The target is a DUF6471 domain-containing protein from Burkholderiales.

Target sequence: MNPRQFYEARAKSIVKEVRETKDISYKELARRLEATGVTVDVQVLINRINQGKFSFAFALQLLAVMGVEHLEIPQQQAPLKAPGAKKLAR

Starting binder: PTAVEKDLRKQMSALMDFMNDPAAAPDGKVTFDIPKASFEELKKAGNIGGNMFPGPYEEYEGYELEEYIDPDLADELSEEELKELLAKKAKQ

Predicted complex (target, then binder):
């Protein structure tokens, strides 16, 4: 895996985590994107985010409309396969 | 070359340096600043930079939905549950 592929995969996880943490619905996310001139159907948005089928440019736009200005990208990717369930229980 | 392209190129280079040498970021992480640019500017930045940015030349052709998913249901499901639902619907 080259470094770009590694950080591209991290963008998928980061986008999902930010949306959930900020409690931004898919409808609201689509509304914010449309306000910036990006027209995307909510169904397409759901599919892109959850399958990781989006470009880097789209990932940056998503983070921007969710109010993210700075990301901290650790060397080690945190295991997010079961996000919140394990940490919340303990 | 645009200012957005130059900025993204610099930040991606820092990420690549970090991947090759973890000591390049002594706190074990790299900060990535999200550019305040339009989607069109972000797409141009990826295209103008050649193959520097993953994905800007590979718009996913699977953007079209085959089946409807209730957005309210999608908001309630966990990542794993929604992924399974999308995979199940795609296989039907």
């Amino acid at each position: 895996m080259n470094p770009r592929q590694f950080y591209e995969a991290r963008a998928k996880s980061i986008v999902k985590e930010v949306r959930e943490t900020k409690d931004i619905s898919y409808k609201e996310l689509a509304r914010r994107l449309e306000a910036t001139g990006v027209t995307v159907d909510v169904q397409v948005l759901i599919n892109r985010i959850n399958q990781g089928k989006f470009s880097f440019a789209f990932a940056l736009q998503l983070l921007a409309v969710m109010g993210v200005e700075h990301l901290e990208i650790p060397q080690q990717q945190a295991p997010l396969k079961a996000p919140g369930a394990k940490k919340l229980a303990r | 070359p645009t200012a957005v392209e130059k900025d993204l190129r610099k930040q991606m280079s820092a990420l690549m340096d970090f991947m090759n040498d973890p000591a390049a970021a002594p706190d074990g992480k790299v900060t990535f600043d999200i550019p305040k640019a339009s989607f069109e500017e972000l797409k141009k930045a990826g295209n103008i930079g050649g193959n520097m940015f993953p994905g800007p030349y590979e718009e996913y052709e699977g953007y079209e939905l085959e089946e409807y998913i209730d957005p309210d249901l999608a908001d309630e499901l966990s990542e794993e549950e929604l992924k399974e639902l999308l995979a199940k619907k795609a296989k039907q």

All structures and outcomes here are computed predictions rather than measurements, and real binding may differ.

## Round 1

How does the starting binder, the first reference, fare with tyrosine in place of Val30, histidine in place of Ile34 and leucine in place of Ala37?

Result: Predicted binding is greatly reduced, and the binder cannot be placed reliably. In the reference, Val30 and Ile34 pair their backbones with target Ile73 and Glu69. That pairing may be disturbed, but no single replacement can be blamed.

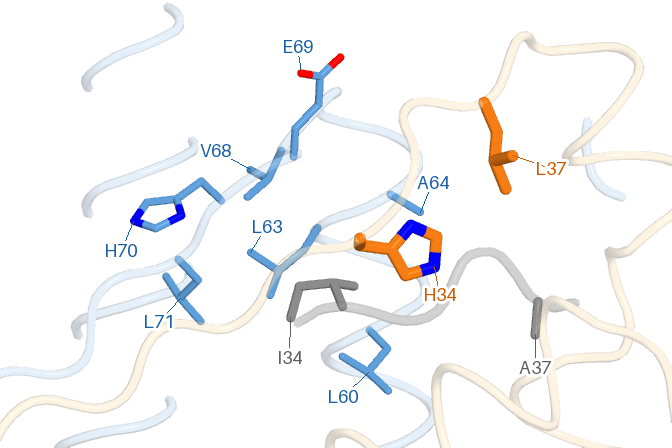
Histidine and leucine in place of Ile34 and Ala37 near target Leu60 and Glu69, with old side chains gray, new ones orange and target residues blue. In every panel, a dashed line is a polar contact in that particular model; the text goes by what most predictions agree on, which may be fewer bonds.

## Round 2

What does phenylalanine in place of binder Ile34 do?

Result: It is predicted to destabilize the complex severely, leaving no dependable arrangement. Isoleucine nestles among target Leu60, Leu63, Ala64, Val68 and Leu71, a hydrophobic pocket probably too tight for a ring.

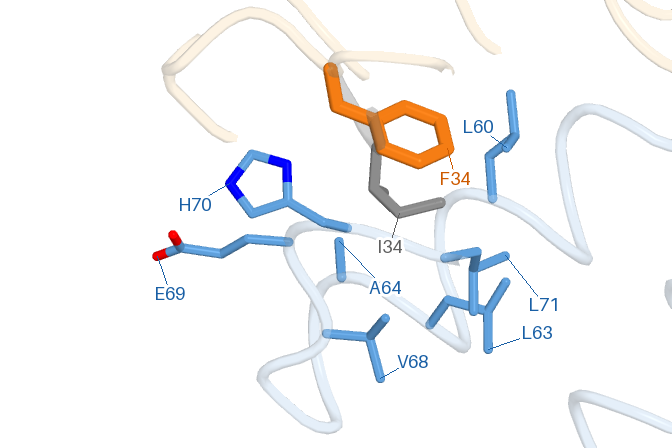
Phenylalanine in place of Ile34, overlaid on the reference beside target Leu63, Ala64 and Val68.

## Round 3

What if the binder has histidine in place of Gly50, leucine in place of Pro54 and tyrosine in place of Leu73?

Result: Predicted affinity is higher, making this the reference. The old residues had little target contact. Now the binder shifts, with Leu54 against target Phe56 and Tyr73 against target Lys27, Val42 and Ile46, while His50 finds no lasting partner. Burying more nonpolar surface may explain the joint gain.

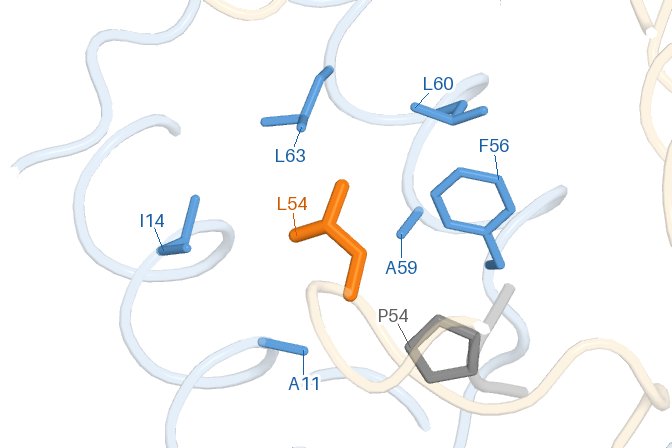
Leucine in place of Pro54 near target Phe56 and Leu60, with the old binder superimposed.

## Round 4

How does isoleucine in place of binder Gly49 fare?

Result: Predicted binding is improved, and the replacement is kept. Glycine offered no side chain here in the second helix, whereas isoleucine reaches target Phe56 as the binder shifts again. Covering that ring plausibly helps, as may a less flexible helix.

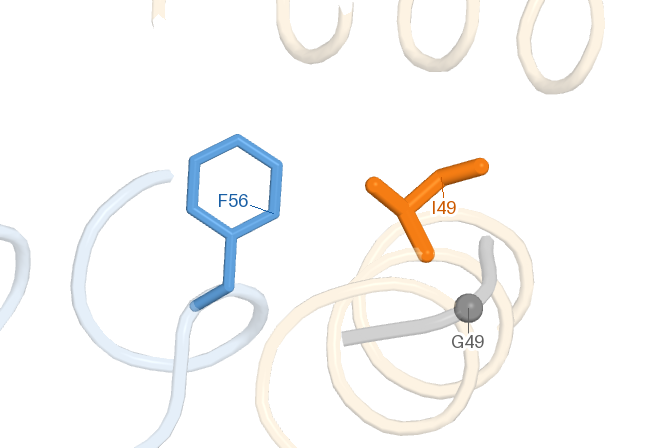
Isoleucine in place of Gly49 beside target Phe56, with the old binder superimposed.

## Round 5

What follows from alanine in place of binder Pro22?

Result: Predicted affinity is much lower. Proline rests against target Gln75, a contact alanine loses. Its rigid ring may also shape the loop after the first helix.

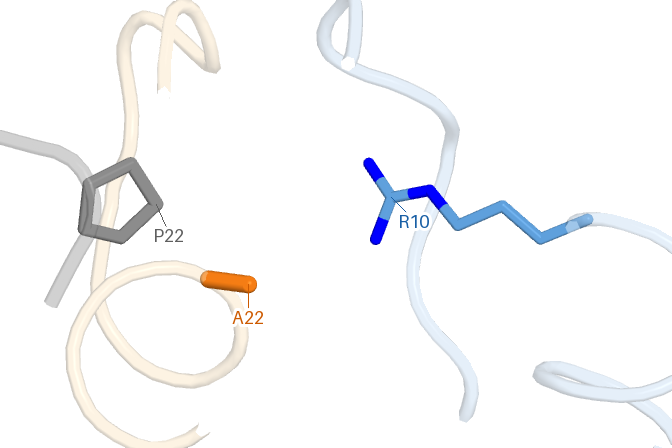
Alanine in place of Pro22 with target Arg10, the old binder superimposed.

## Round 6

And alanine in place of binder Phe39?

Result: This is predicted to stabilize the complex and joins the reference. Alanine gives up packing against target Gln61, Ala64 and Val65, but keeps the Thr36 contact and a backbone hydrogen bond to Gln61. Binder Ile34 and Leu42 now reach target Ala64 and Gln61, so removing bulk may let the second helix settle.

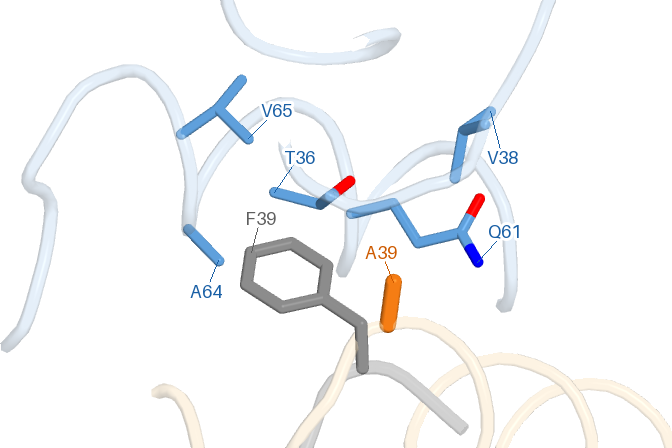
Alanine in place of Phe39 near target Thr36, Gln61 and Ala64.

## Round 7

How does the binder respond to valine in place of Phe18, histidine in place of Tyr57 and arginine in place of Glu61?

Result: Predicted binding is improved, and all three carry forward. Val18 loses target Pro74 but gains a backbone hydrogen bond to target Gln75, as does binder Asp21. His57 bonds to the target backbone at Ser55 instead of Lys53 and Phe54. Arg61 forfeits a salt bridge to target Arg48, a loss the new bonds may outweigh.

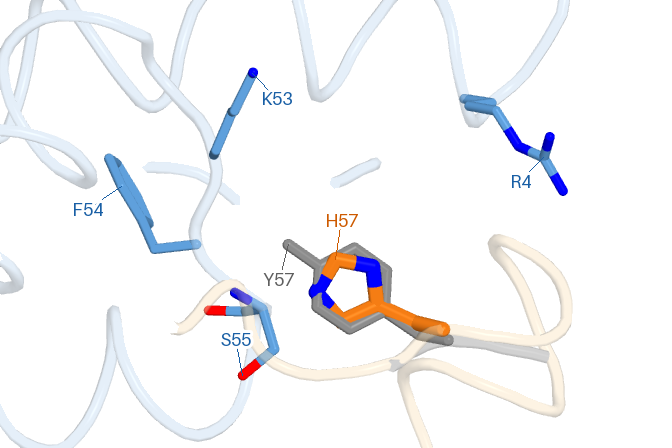
Histidine in place of Tyr57 beside target Lys53, Phe54 and Ser55.

## Round 8

What comes of aspartate in place of binder Glu64?

Result: Predicted affinity is lower. The shorter loop residue keeps its charge and its backbone hydrogen bond to target Asn47, so the contacts offer no clear explanation.

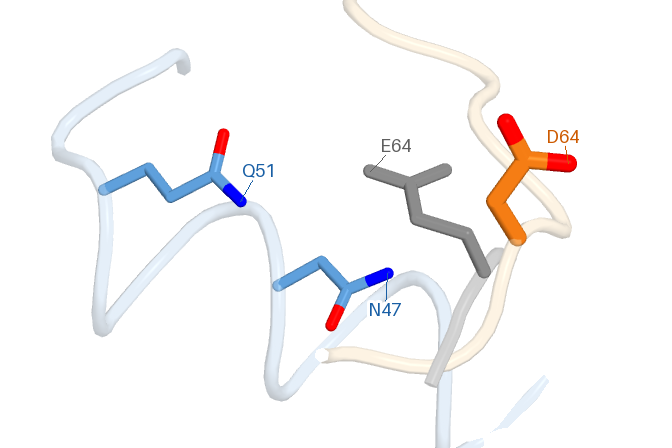
Aspartate in place of Glu64 near target Asn47 and Gln51.

## Round 9

What if the binder carries histidine in place of Ala25, tryptophan in place of Val30 and leucine in place of Glu76?

Result: Predicted binding is sharply reduced, with no trustworthy structure. Leucine's side chain cannot reproduce glutamate's hydrogen bonds to the backbone of target Tyr26 and Lys27, and tryptophan might distort the binder's paired strand. The effects cannot be separated.

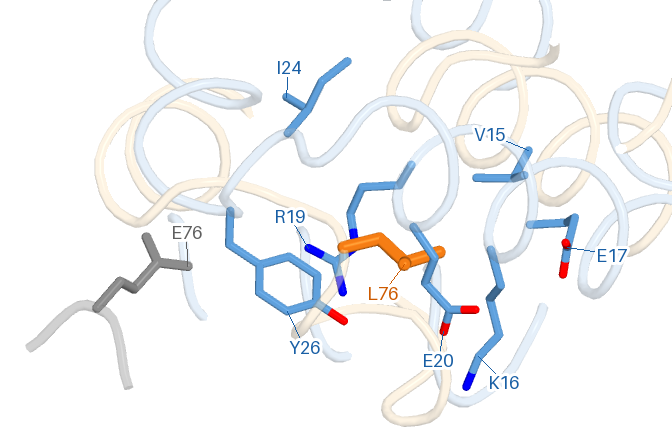
Leucine in place of Glu76, overlaid on the reference near target Arg19 and Tyr26.

## Round 10

What does tyrosine in place of binder Ile34 do?

Result: Predicted affinity is far lower, and the binder's position becomes uncertain. As with phenylalanine, the space by target Leu63, Ala64 and Val68 seems to suit a branched aliphatic side chain better than an aromatic one.

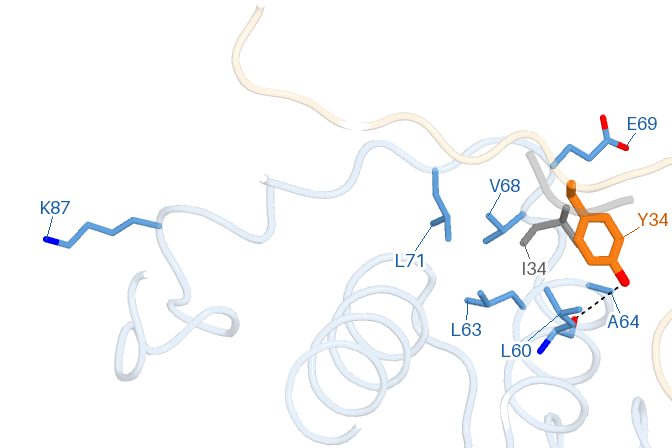
Tyrosine in place of Ile34 among target Leu63, Ala64 and Val68.

## Round 11

How does the binder fare with alanine in place of Asp33, serine in place of Gly62 and glutamine in place of Glu66?

Result: Together they are predicted to destabilize the complex. Positions 33 and 62 lose hydrogen bonds to target His70 and Asn47, a plausible cause, while Gln66 still reaches target Gln51 through a backbone hydrogen bond.

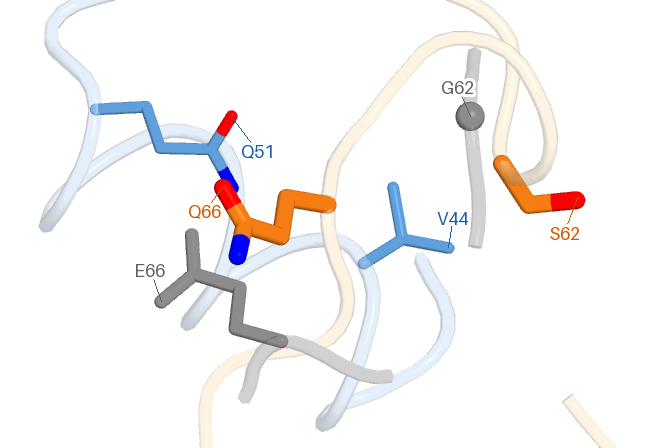
Glutamine and serine in place of Glu66 and Gly62 near target Gln51 and Val44, with the old binder superimposed.

## Round 12

What about leucine in place of binder Asp21?

Result: Predicted binding is greatly reduced, and no reliable complex emerges. Asp21 makes a backbone hydrogen bond to target Gln75. Leucine could in principle do likewise, so aspartate may matter by shaping the loop.

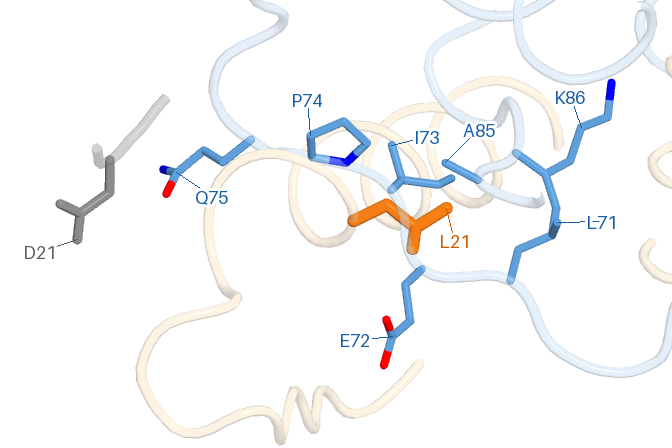
Leucine in place of Asp21, overlaid on the reference near target Pro74 and Gln75.

## Round 13

What happens to the binder with asparagine in place of Ala25, serine in place of His57 and tyrosine in place of Glu64?

Result: The set is predicted to destabilize the complex strongly. Ser57 loses target Ser55, and Tyr64 loses the hydrogen bond to target Asn47. Asn25 gains a backbone bond to target Gln75, but binder Val18 and Asp21 lose theirs, apparently a poor exchange.

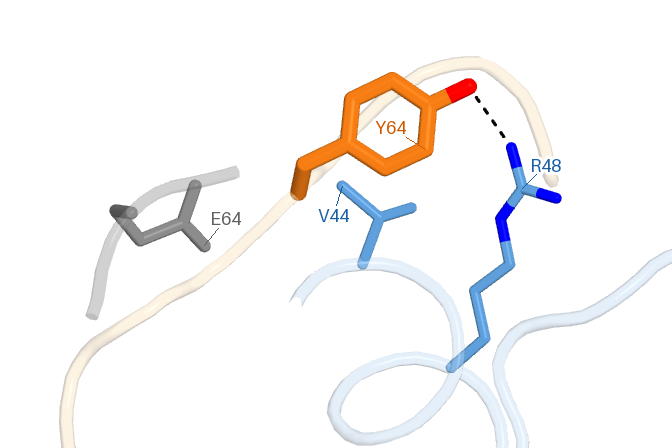
Tyrosine in place of Glu64 near target Val44 and Arg48, with the old binder superimposed.

## Round 14

What if the binder has arginine in place of His50, glutamate in place of Leu54 and tryptophan in place of Tyr73?

Result: Predicted affinity is much lower. In the reference, His50 now hydrogen-bonds to the backbone of target Phe56, which arginine only grazes. Glu54 touches target Arg4 but abandons leucine's partners Pro3 and Tyr7, which probably prefer a nonpolar neighbor. Trp73 retains target Val42 and Ile46, hinting that the other replacements cost more.

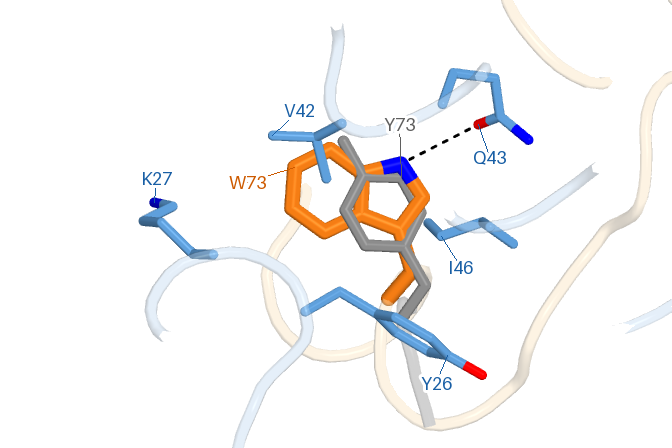
Tryptophan in place of Tyr73 beside target Tyr26, Val42 and Ile46.

## Round 15

How does the binder respond to isoleucine in place of Met12, leucine in place of Phe32 and histidine in place of Ala39?

Result: Predicted binding is severely reduced, with no credible placement. Met12 and Phe32 both cover target Phe56 in the reference, and Phe32 also meets target Leu60 and Ile73. Shorter side chains may leave gaps, though His39 could contribute.

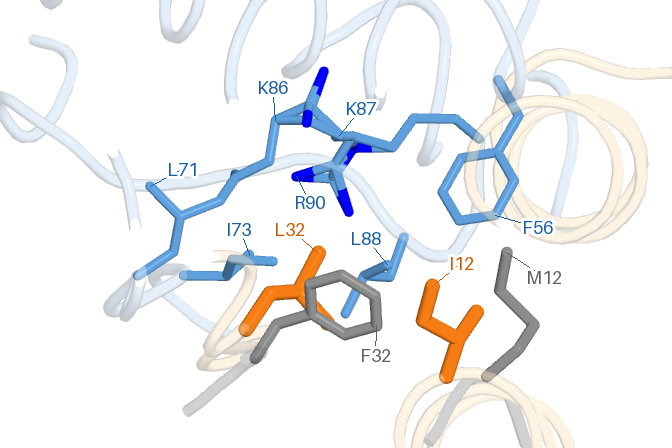
Leucine and isoleucine in place of Phe32 and Met12, overlaid on the reference near target Phe56 and Ile73.

## Round 16

What do phenylalanine in place of Leu54, tyrosine in place of His57 and glutamate in place of Arg61 do to the binder?

Result: Predicted affinity is lower. Phe54 keeps leucine's contacts, Tyr57 returns to the backbone of target Lys53 and Phe54, and Glu61 does not recover its salt bridge. Binder Met16 and Met19 lose target Pro3, which may contribute.

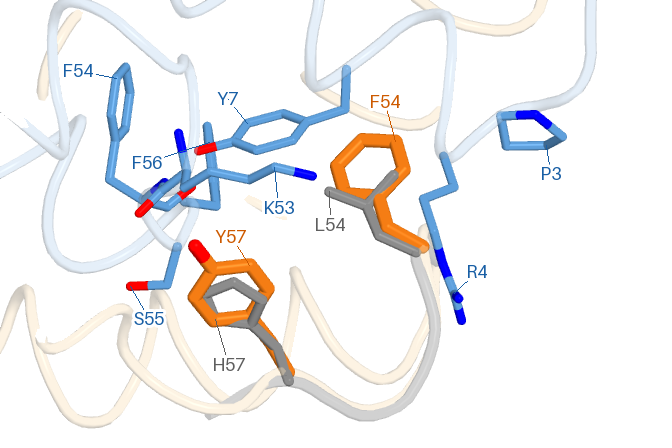
Phenylalanine and tyrosine in place of Leu54 and His57 near target Pro3, Tyr7 and Ser55.

## Round 17

How does the binder fare with tyrosine in place of Pro22, leucine in place of Ala23 and asparagine in place of Glu64?

Result: Predicted binding is greatly reduced, and the structure is too uncertain to interpret. Pro22 now only brushes target Gln75 and Ala23 has no stable partner, so altered loop shape is one possibility. Replacing Glu64, beside target Asn47, may also matter.

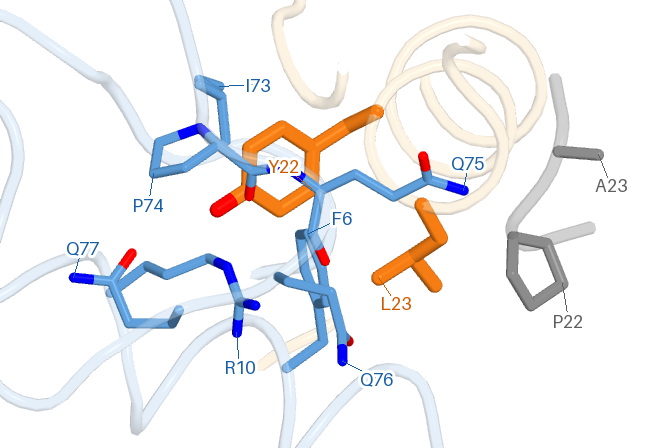
Tyrosine and leucine in place of Pro22 and Ala23, overlaid on the reference near target Phe6 and Gln75.

## What the target wants

The best design comes from round 7, combining the replacements of rounds 3, 4, 6 and 7. Its predicted affinity is far higher than the starting binder's, and its interface is modelled confidently.

Final binder: PTAVEKDLRKQMSALMDVMNDPAAAPDGKVTFDIPKASAEELKKAGNIIHNMFLGPHEEYRGYELEEYIDPDYADELSEEELKELLAKKAKQ

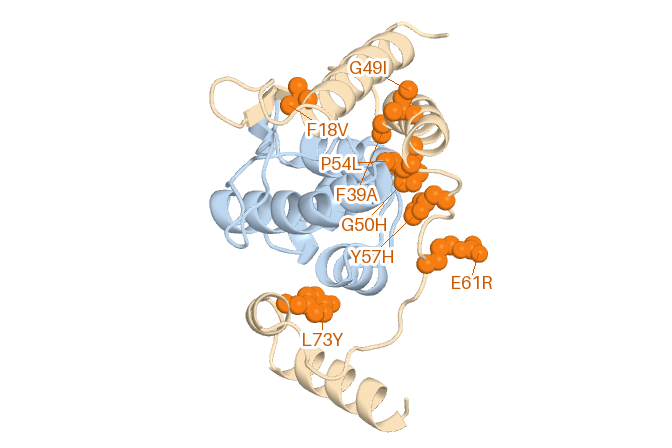
The final complex, with the target pale blue, the binder pale orange and side chains that differ from the start as orange spheres.

The predictions favor a binder whose residues 28 to 34 pair backbones with target residues 69 to 75. Binder Ile34 anchors this stretch beside target Leu63, Ala64 and Val68, and aromatic rings there are best avoided. Nearby, binder position 39 does better with alanine than phenylalanine.

They also favor nonpolar cover for target Phe56, supplied by binder Leu8, Met12, Phe32 and Ile49, of which only Ile49 is tested alone. Grouped replacements give weaker support for binder Leu54 against target Pro3 and Tyr7, binder Tyr73 against target Val42 and Ile46, and hydrogen-bonding side chains at binder Asp33, His50, His57 and Glu76.

In the loops, the predictions favor keeping binder Asp21 and Pro22 near target Gln75, and binder Glu64 near target Asn47. Leucine at 21 or alanine at 22 greatly reduces predicted binding, and even shortening Glu64 to aspartate lowers it.